Interviewer: The target is the bacterial lasso peptide biosynthesis B2 protein.

Target sequence: MDNAMDAPTTPLPMTTKLRIAARVWLSFLRVVLRDPREPLPQFVARLGRVAPQRTERIAPIRLKGAVLRILRLGPWRPTCLANALVLYRLLHEQGDPAELVIGLPLAARDHQAHAWVELDGQDLGPFPGRQHSALARFS

Starting minibinder sequence: SAEIERLYREARRFLREEGIPDQLSMLPAAYEIYRRNPGSERIRSEFLRYLRRLRRYRRRYYRRKYGIHYQ

This is the structural model for those sequences.
Amino acid sequence: MDNAMDAPTTPLPMTTKLRIAARVWLSFLRVVLRDPREPLPQFVARLGRVAPQRTERIAPIRLKGAVLRILRLGPWRPTCLANALVLYRLLHEQGDPAELVIGLPLAARDHQAHAWVELDGQDLGPFPGRQHSALARFS
Amino acid sequence: SAEIERLYREARRFLREEGIPDQLSMLPAAYEIYRRNPGSERIRSEFLRYLRRLRRYRRRYYRRKYGIHYQ
């Protein structure tokens, strides 16, 4: 039932793509350069305390795809946490009150904890949490 | 719990050897949730299960990479 989430959309203008790329990389730098001694809930709260931009809002599903594609272009292999935190920041920048979700795997053989973003109860990923049980939510 | 702290140290050492910085790692994030919720048996049991799964993965990983049974 994911086809409605993948509905065709008009391509974004190049200038918009470049602005999103800049925002993605700035947000990624915030994540990479955070003090690891700062507790995650405090960091997530700070990351979300951004004045919403008054510019064109981008559909969250399009923003999710952009984050995934842009972070793949970098010199890093970004983790699920980095991808989720970047998407979380970008959504808050446009006034969408997203939550960061941390979950643990449902299947006994899966060893990886996972992070994803929810907005209005929808799992935006960018890597979905369908195989995980939520441990905590932050905003 | 002494078991959780031991397993956490082992897991953290393993992830550092794999080159995953703490800022990008789920392990310290999950540990923080555990530490902030000392009264929650659900969170403690889920975190312990996660650590045990990581240990299982680490043992398989070393067997595959080095061809020995890693403890």
């Amino acid at each position: 039932m994911d086809n409605a989430m993948d509905a065709p959309t008009t391509p974004l203008p190049m200038t918009t793509k470049l602005r999103i790329a800049a925002r993605v990389w700035l947000s990624f730098l915030r994540v990479v350069l955070r003090d690891p001694r700062e507790p995650l809930p405090q960091f997530v709260a700070r990351l979300g305390r951004v004045a919403p931009q008054r510019t064109e809002r981008i559909a969250p599903i399009r923003l999710k795809g952009a984050v995934l594609r842009i972070l793949r272009l970098g010199p890093w292999r970004p983790t699920c946490l980095a991808n989720a935190l970047v998407l979380y920041r970008l959504l808050h920048e446009q006034g969408d009150p997203a939550e960061l979700v941390i979950g643990l795997p449902l299947a006994a053989r899966d060893h990886q904890a996972h992070a994803w973003v929810e907005l209005d109860g929808q799992d935006l990923g960018p890597f979905p949490g369908r195989q995980h049980s939520a441990l905590a939510r932050f905003s | 719990s002494a078991e959780i702290e031991r397993l956490y140290r082992e897991a953290r050492r393993f992830l550092r050897e794999e080159g995953i910085p703490d800022q990008l790692s789920m392990l310290p994030a999950a540990y923080e949730i555990y530490r902030r919720n000392p009264g929650s048996e659900r969170i403690r049991s889920e975190f312990l299960r996660y650590l045990r799964r990581l240990r299982r993965y680490r043992r398989r990983y070393y067997r595959r990479k080095y061809g020995i049974h890693y403890q």

Designer: Every structure and outcome here is predicted, and none comes from measurement.

Interviewer: True or false: M26W, R36K, I43M and E46W together make the binder weaker.

Designer: True, it is predicted to weaken, and it has no reliable placement on the target. At the start, Met26 in the binder's second helix nestles among target Cys80, Leu81, Ile102 and Ala113 through Ala115. Binder Arg36 rests on target Pro41, and binder Ile43 and Glu46 on target Leu135. A rigid tryptophan may not fit where flexible methionine does, but any of these substitutions could be responsible.

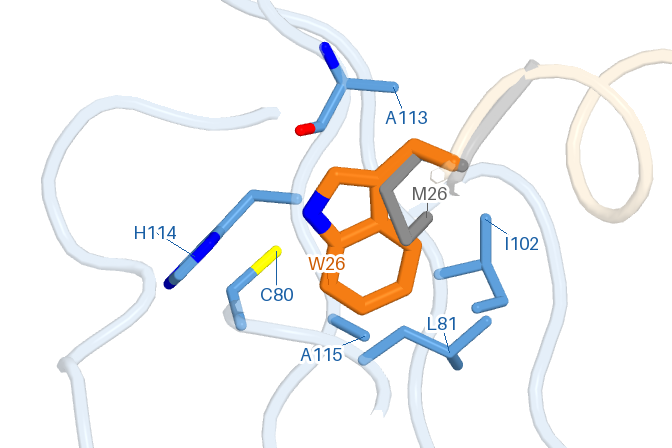
M26W is overlaid on the earlier pose near target Cys80, Leu81 and Ile102, with the old side chain gray, the new one orange and target residues blue. Only one of the repeated predictions is pictured each time, with dashes for its possible hydrogen bonds; the text counts only contacts that most of the models share.

Interviewer: Is the combination of Q23E, R36A, I43L and L54A an upgrade?

Designer: No, a predicted downgrade, with an uncertain pose. Binder Gln23 hydrogen-bonds to the backbone of target Val32, and glutamate lacks its amide donor. The alanines also remove side chains beside target Pro41 and His111, though no single loss can be blamed.

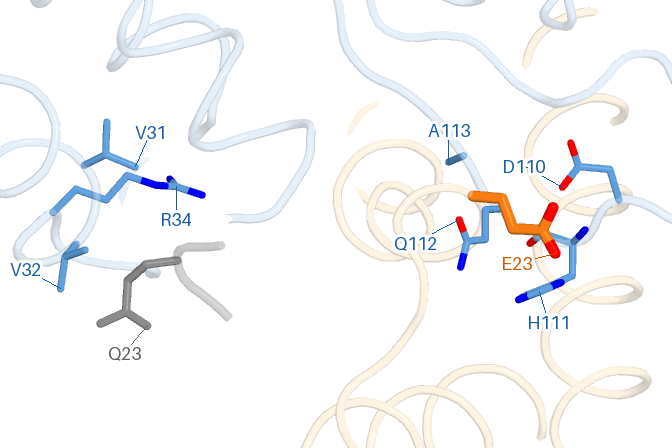
Q23E is overlaid on the earlier pose near target Val32 and Arg34.

Interviewer: Can you tell me whether E32D with R53Q improves or worsens binding?

Designer: Neither; it looks neutral in the prediction. Binder Asp32 touches target Pro39 as glutamate does. In the binder's third helix, Arg53 hydrogen-bonds to the backbone of target Pro105, Ala107 and Ala108, and glutamine keeps only the Ala107 bond, suggesting the others are dispensable. The starting design remains the best design so far.

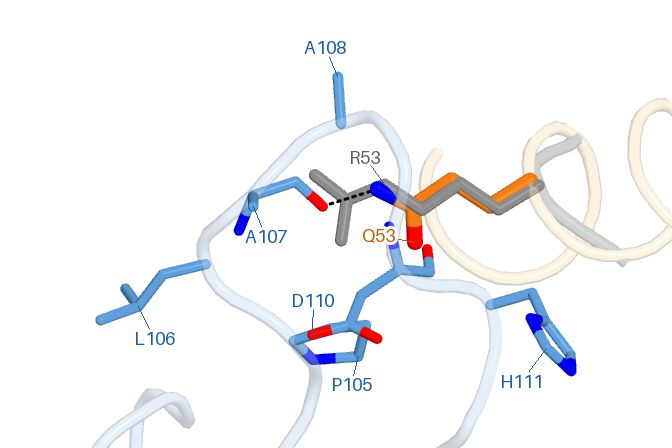
R53Q is shown beside target Pro105, Ala107, Ala108 and His111.

Interviewer: What happens to affinity when E32H, R42V, F47Y and Y57F are introduced?

Designer: Predicted affinity falls, and the binder's position becomes unclear. Histidine removes an acid beside target Pro39, and Phe57 drops the hydroxyl from a ring lying against target His111. Binder Arg42 and Phe47 only graze the target to begin with. These contacts do not identify the cause.

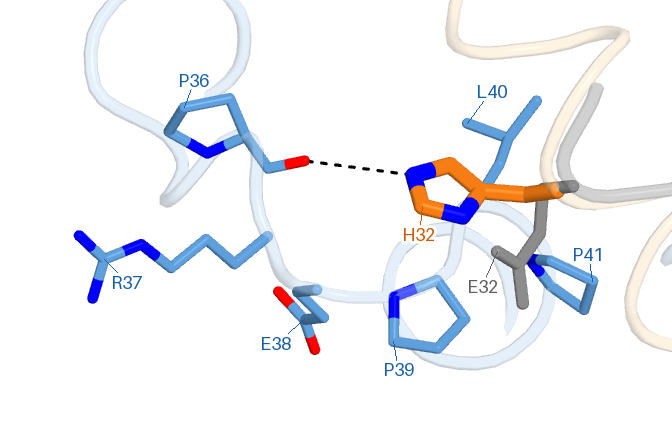
E32H is shown beside target Glu38, Pro39 and Pro41.

Interviewer: True or false: L24F with E32R weakens the binder.

Designer: True, as modelled, and no dependable pose emerges. Binder Leu24 lies against target Trp76 and Thr79, where phenylalanine may be too bulky. Arginine also reverses the charge at binder position 32, which could be unwelcome near target Arg34.

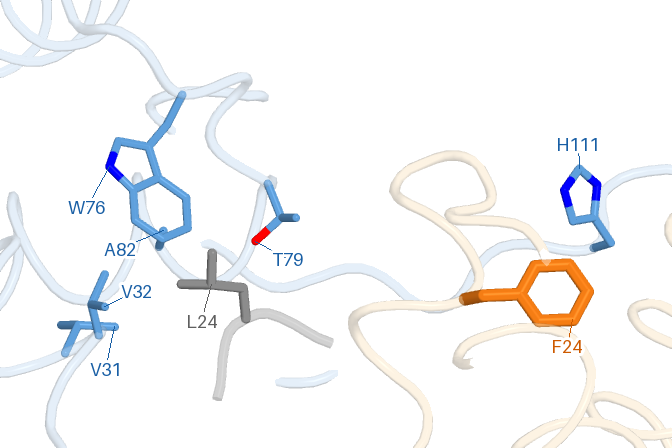
L24F is overlaid on the earlier pose near target Trp76 and Thr79.

Interviewer: Is E32R with I33V an upgrade?

Designer: No, a computed downgrade, again without a trustworthy pose. Binder Ile33 sits in a hydrophobic patch of target Ile102, Leu135, Ala136 and Phe138, which the smaller valine may underfill. The recurring charge reversal is also suspect, but is not tested alone.

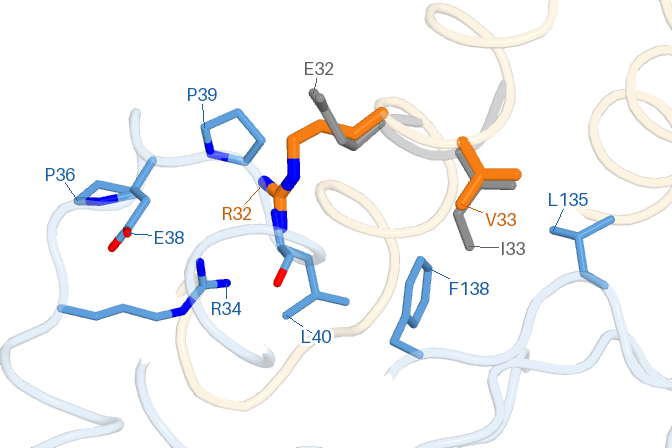
I33V and E32R are overlaid on the earlier pose near target Pro39, Leu135 and Phe138.

Interviewer: Do E32P, F47L, Y50F and L54F improve or worsen binding?

Designer: They are predicted to worsen it, leaving the placement unresolved. Proline lacks the backbone hydrogen a helix needs, so it may distort the binder's second helix. Binder Tyr50 also loses its hydroxyl where it meets target Leu104 and His111 through Ala113. Either could contribute.

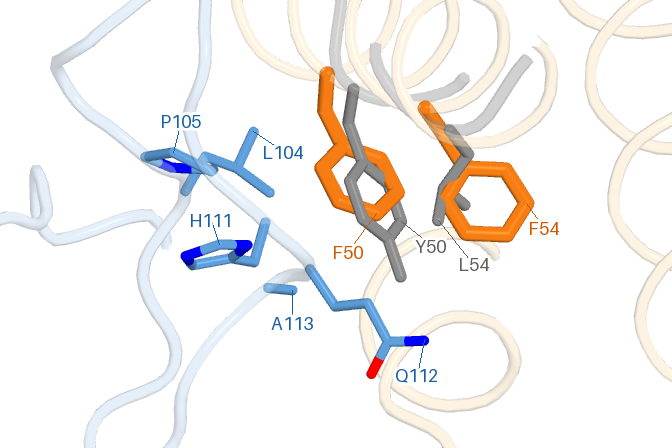
Y50F and L54F are shown near target Leu104, His111 and Ala113.

Interviewer: What happens to affinity with M26T, A29E, E46K and R56H?

Designer: It is expected to fall, and the pose is doubtful. Threonine is probably too short to fill the pocket that holds binder Met26, and Glu29 puts a charge near hydrophobic target Leu40. Their effects cannot be separated from the other substitutions. Nothing is carried forward yet.

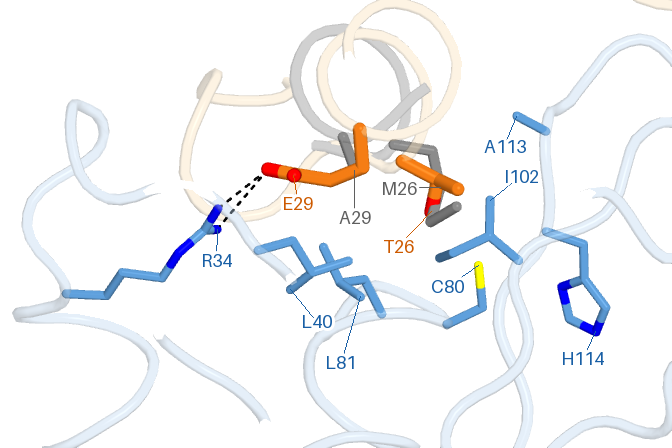
M26T and A29E are shown near target Leu40, Cys80, Leu81 and Ile102.

Interviewer: True or false: P21R with Y57F makes the binder weaker.

Designer: False, it is predicted to become far stronger. Binder Pro21 has no stable contact, whereas arginine hydrogen-bonds to the backbone of target Arg77 and leans on Thr79. Neighboring binder Asp22 now engages target Thr79 and Cys80, while binder Gln23 and Leu24 give up some contacts. Phe57 still lies against target His111. The rearrangement around position 21 plausibly helps, though neither substitution is isolated. Both enter the best design so far.

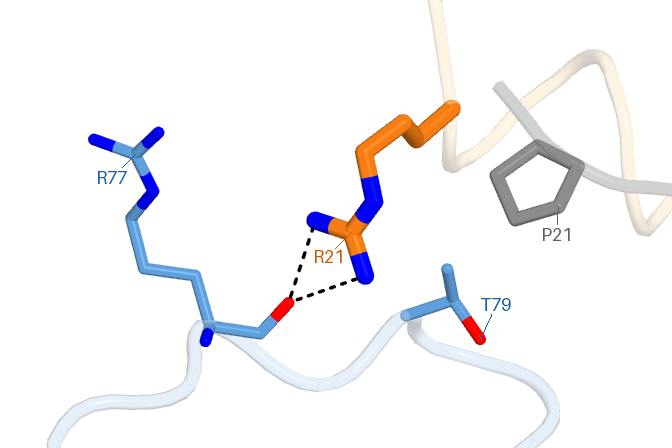
P21R is shown beside target Arg77 and Thr79, with the old binder overlaid on the new pose.

Interviewer: Is adding D22E, F47R, Y50I and L54F an upgrade?

Designer: No, a large predicted downgrade, with no reliable pose. Binder Asp22 hydrogen-bonds to the backbone of target Cys80, and the longer glutamate may overshoot. Isoleucine also removes the binder's Tyr50 ring from target Leu104 and Ala113, while Arg47 replaces a hydrophobic side chain with a charge.

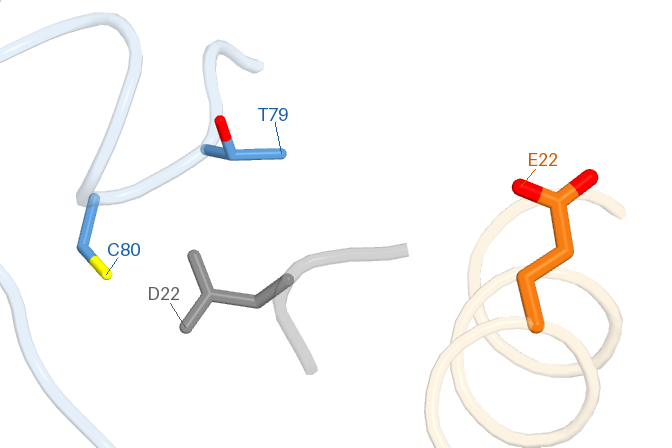
D22E is overlaid on the earlier pose near target Thr79 and Cys80.

Interviewer: Can you tell me whether R21F, S25E, R36E and F57R improve or worsen binding?

Designer: They worsen predicted binding greatly. Binder Glu25 gains a salt bridge to target Arg34 and a hydrogen bond to Thr79, but Phe21 loses arginine's hold on target Arg77 and Thr79. Binder Glu36 shifts from target Pro41 to Pro39, and Arg57 stays against target His111. A new salt bridge does not guarantee a better design.

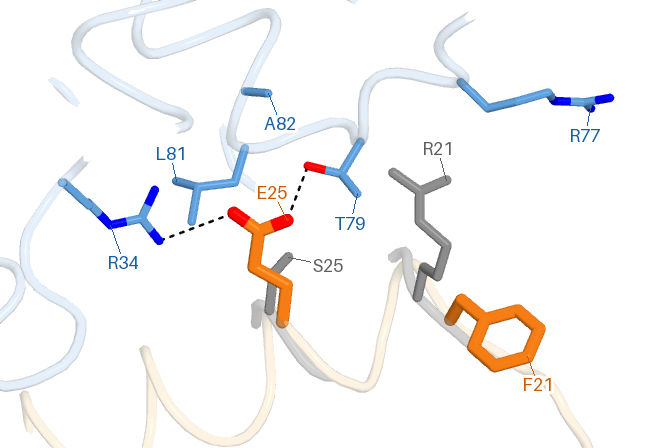
S25E and R21F are shown near target Arg34, Arg77 and Thr79.

Interviewer: What happens to affinity with just R21F and S25L?

Designer: Computed affinity falls sharply. Binder Phe21 again finds no lasting contact. Leu25 settles against target Thr79, but binder Asp22 and Met26 both lose touch with target Cys80. Larger side chains may unseat this stretch, although both trials change positions 21 and 25 together. Arg21 and Ser25 stay.

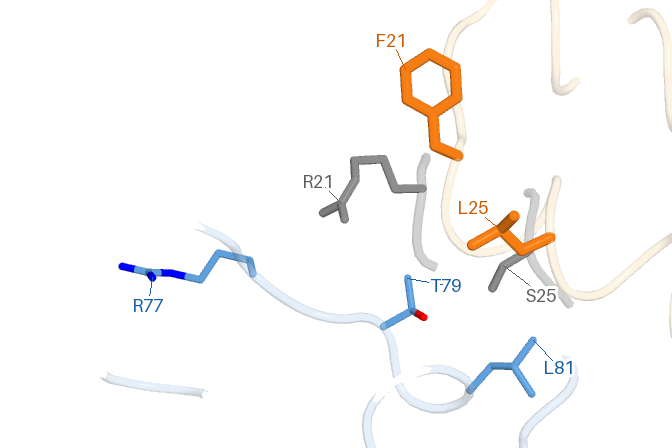
R21F and S25L are shown near target Arg77, Thr79 and Leu81.

Interviewer: True or false: A11L, Y31R, E32D and R53Q weaken the binder.

Designer: False, it is predicted to strengthen. Binder Asp32 keeps target Pro39 and adds a salt bridge to Arg34 and a hydrogen bond to the Leu40 backbone. Binder Gln53 bonds to the backbone of target Ala107 and Asp110, where arginine reaches Pro105 and Ala107. Binder Arg60 gains a bond to the backbone of target Arg109.

E32D and R53Q look neutral in the starting design, so context may matter, or Leu11 and Arg31 may help indirectly, as neither steadily touches the target. All four join the best design so far.

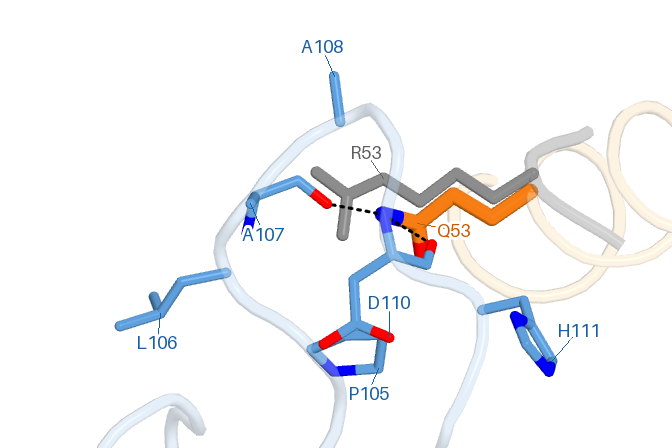
R53Q is shown beside target Pro105, Ala107 and Asp110.

Interviewer: Is A29Y with R42W an upgrade?

Designer: No, a modelled downgrade. Binder Ala29 sits against target Leu40, and tyrosine adds contact with Leu81 and a hydrogen bond to Arg34. However, binder Arg21, Asp22 and Ser25 each lose contact in the target's Thr79 to Leu81 stretch, perhaps through crowding. Binder Trp42 touches target Leu135 but gives up arginine's bond to its backbone.

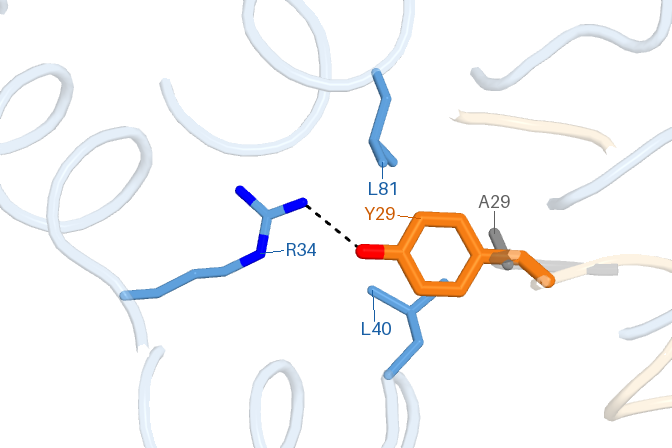
A29Y is shown near target Arg34, Leu40 and Leu81.

Interviewer: Does M26Y with D32H improve or worsen binding?

Designer: It worsens it, by prediction. Binder Tyr26 keeps methionine's neighbors and adds hydrogen bonds to the backbone of target Leu81 and Ala115. But binder His32 loses the salt bridge to target Arg34 and the bond to Leu40, and binder Arg21 lets go of the target. Those losses may outweigh the gains, so tyrosine's own effect is unknown.

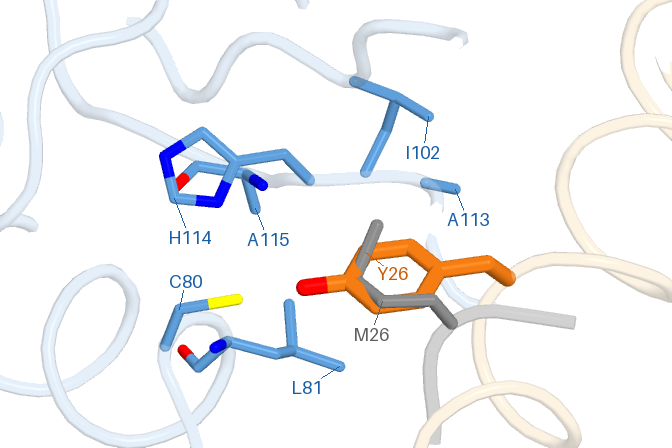
M26Y is shown among target Cys80, Leu81, Ile102 and Ala115.

Interviewer: What happens to affinity with R21P and R36E?

Designer: Predicted affinity holds steady. Binder Pro21 loses the bond to target Arg77 and only brushes Thr79, while binder Glu36 trades contact with target Pro41 for a hydrogen bond to Gln42. The effects may cancel, or Arg21 may matter less than its earlier trial suggests. Neither substitution is kept.

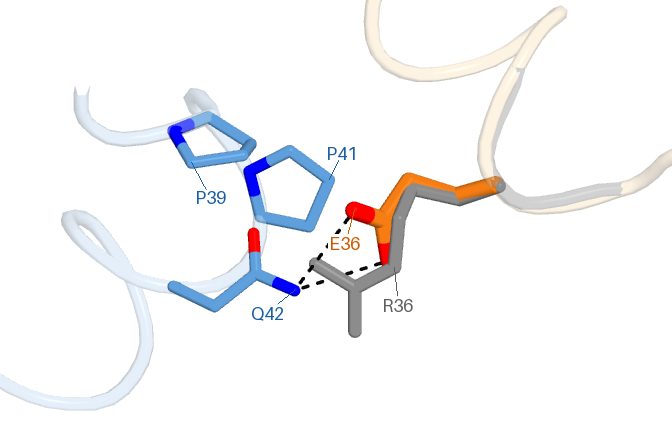
R36E is shown near target Pro39, Pro41 and Gln42.

Interviewer: True or false: I33W with E46L makes the binder weaker.

Designer: True, it is predicted to become far weaker. Binder Trp33 bonds to the backbone of target Leu135 and reaches Arg137, but loses isoleucine's contact with Ile102. Binder Leu46 keeps target Leu135 and adds Leu104. Farther away, binder Arg21 and Asp22 lose contacts, suggesting that the large ring may displace the helix, though E46L could also contribute.

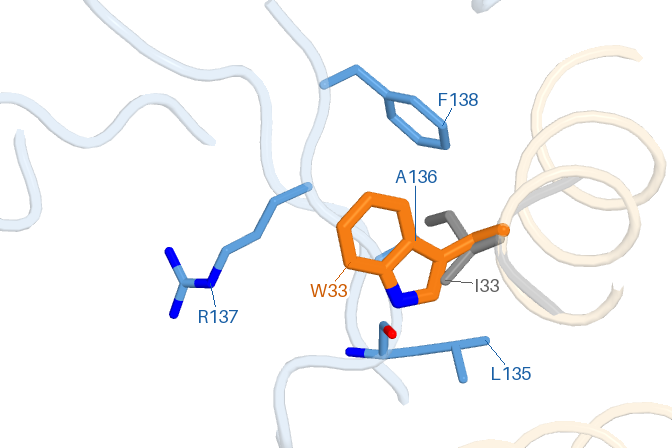
I33W is shown near target Leu135, Ala136, Arg137 and Phe138, with the old binder overlaid on the new pose.

Interviewer: Which design is best overall?

Designer: The one carrying A11L, P21R, Y31R, E32D, R53Q and Y57F. It is predicted to bind far better than the start, with a confidently modelled interface.

Final sequence: SAEIERLYRELRRFLREEGIRDQLSMLPAARDIYRRNPGSERIRSEFLRYLRQLRRFRRRYYRRKYGIHYQ

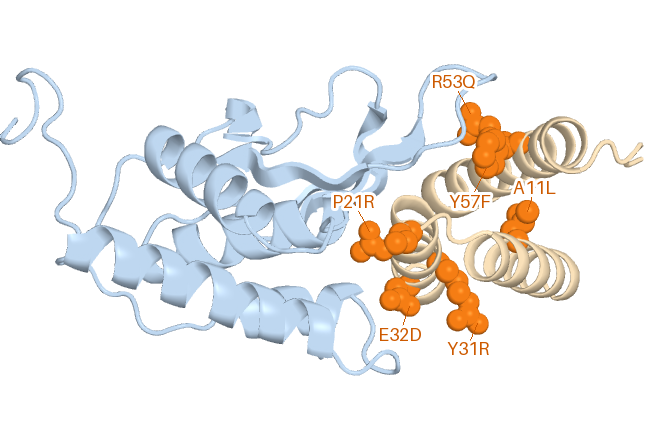
The final complex shows the target in pale blue, the binder in pale orange and the side chains that differ from the start as orange spheres.

Interviewer: What does this target want from a binder?

Designer: The predictions favor moderately sized hydrophobic side chains on the binder's second helix: Met26 in the pocket around target Leu81 and Ile102, Ile33 against target Leu135 and Phe138, and a small Ala29 beside target Leu40. Short acids flank that core, with binder Asp22 at the backbone of target Cys80 and binder Asp32 paired with target Arg34. Binder Arg21 adds a backbone bond, though proline is tolerated there alongside Glu36.

On the binder's third helix, they favor Ile43 against target Leu135, aromatic Tyr50 by target Leu104, and Phe57 by target His111. Hydrogen-bond donors at binder positions 42, 53, 56 and 60 reach the target's backbone.

Designs fare worse with bulky residues at binder positions 25, 26, 29 or 33, phenylalanine at 21, or no acid at 32. These always come with other substitutions, so each warning is tentative. Above all, the predictions disfavor adding local contacts at the cost of the binder's hold on target Thr79 through Leu81.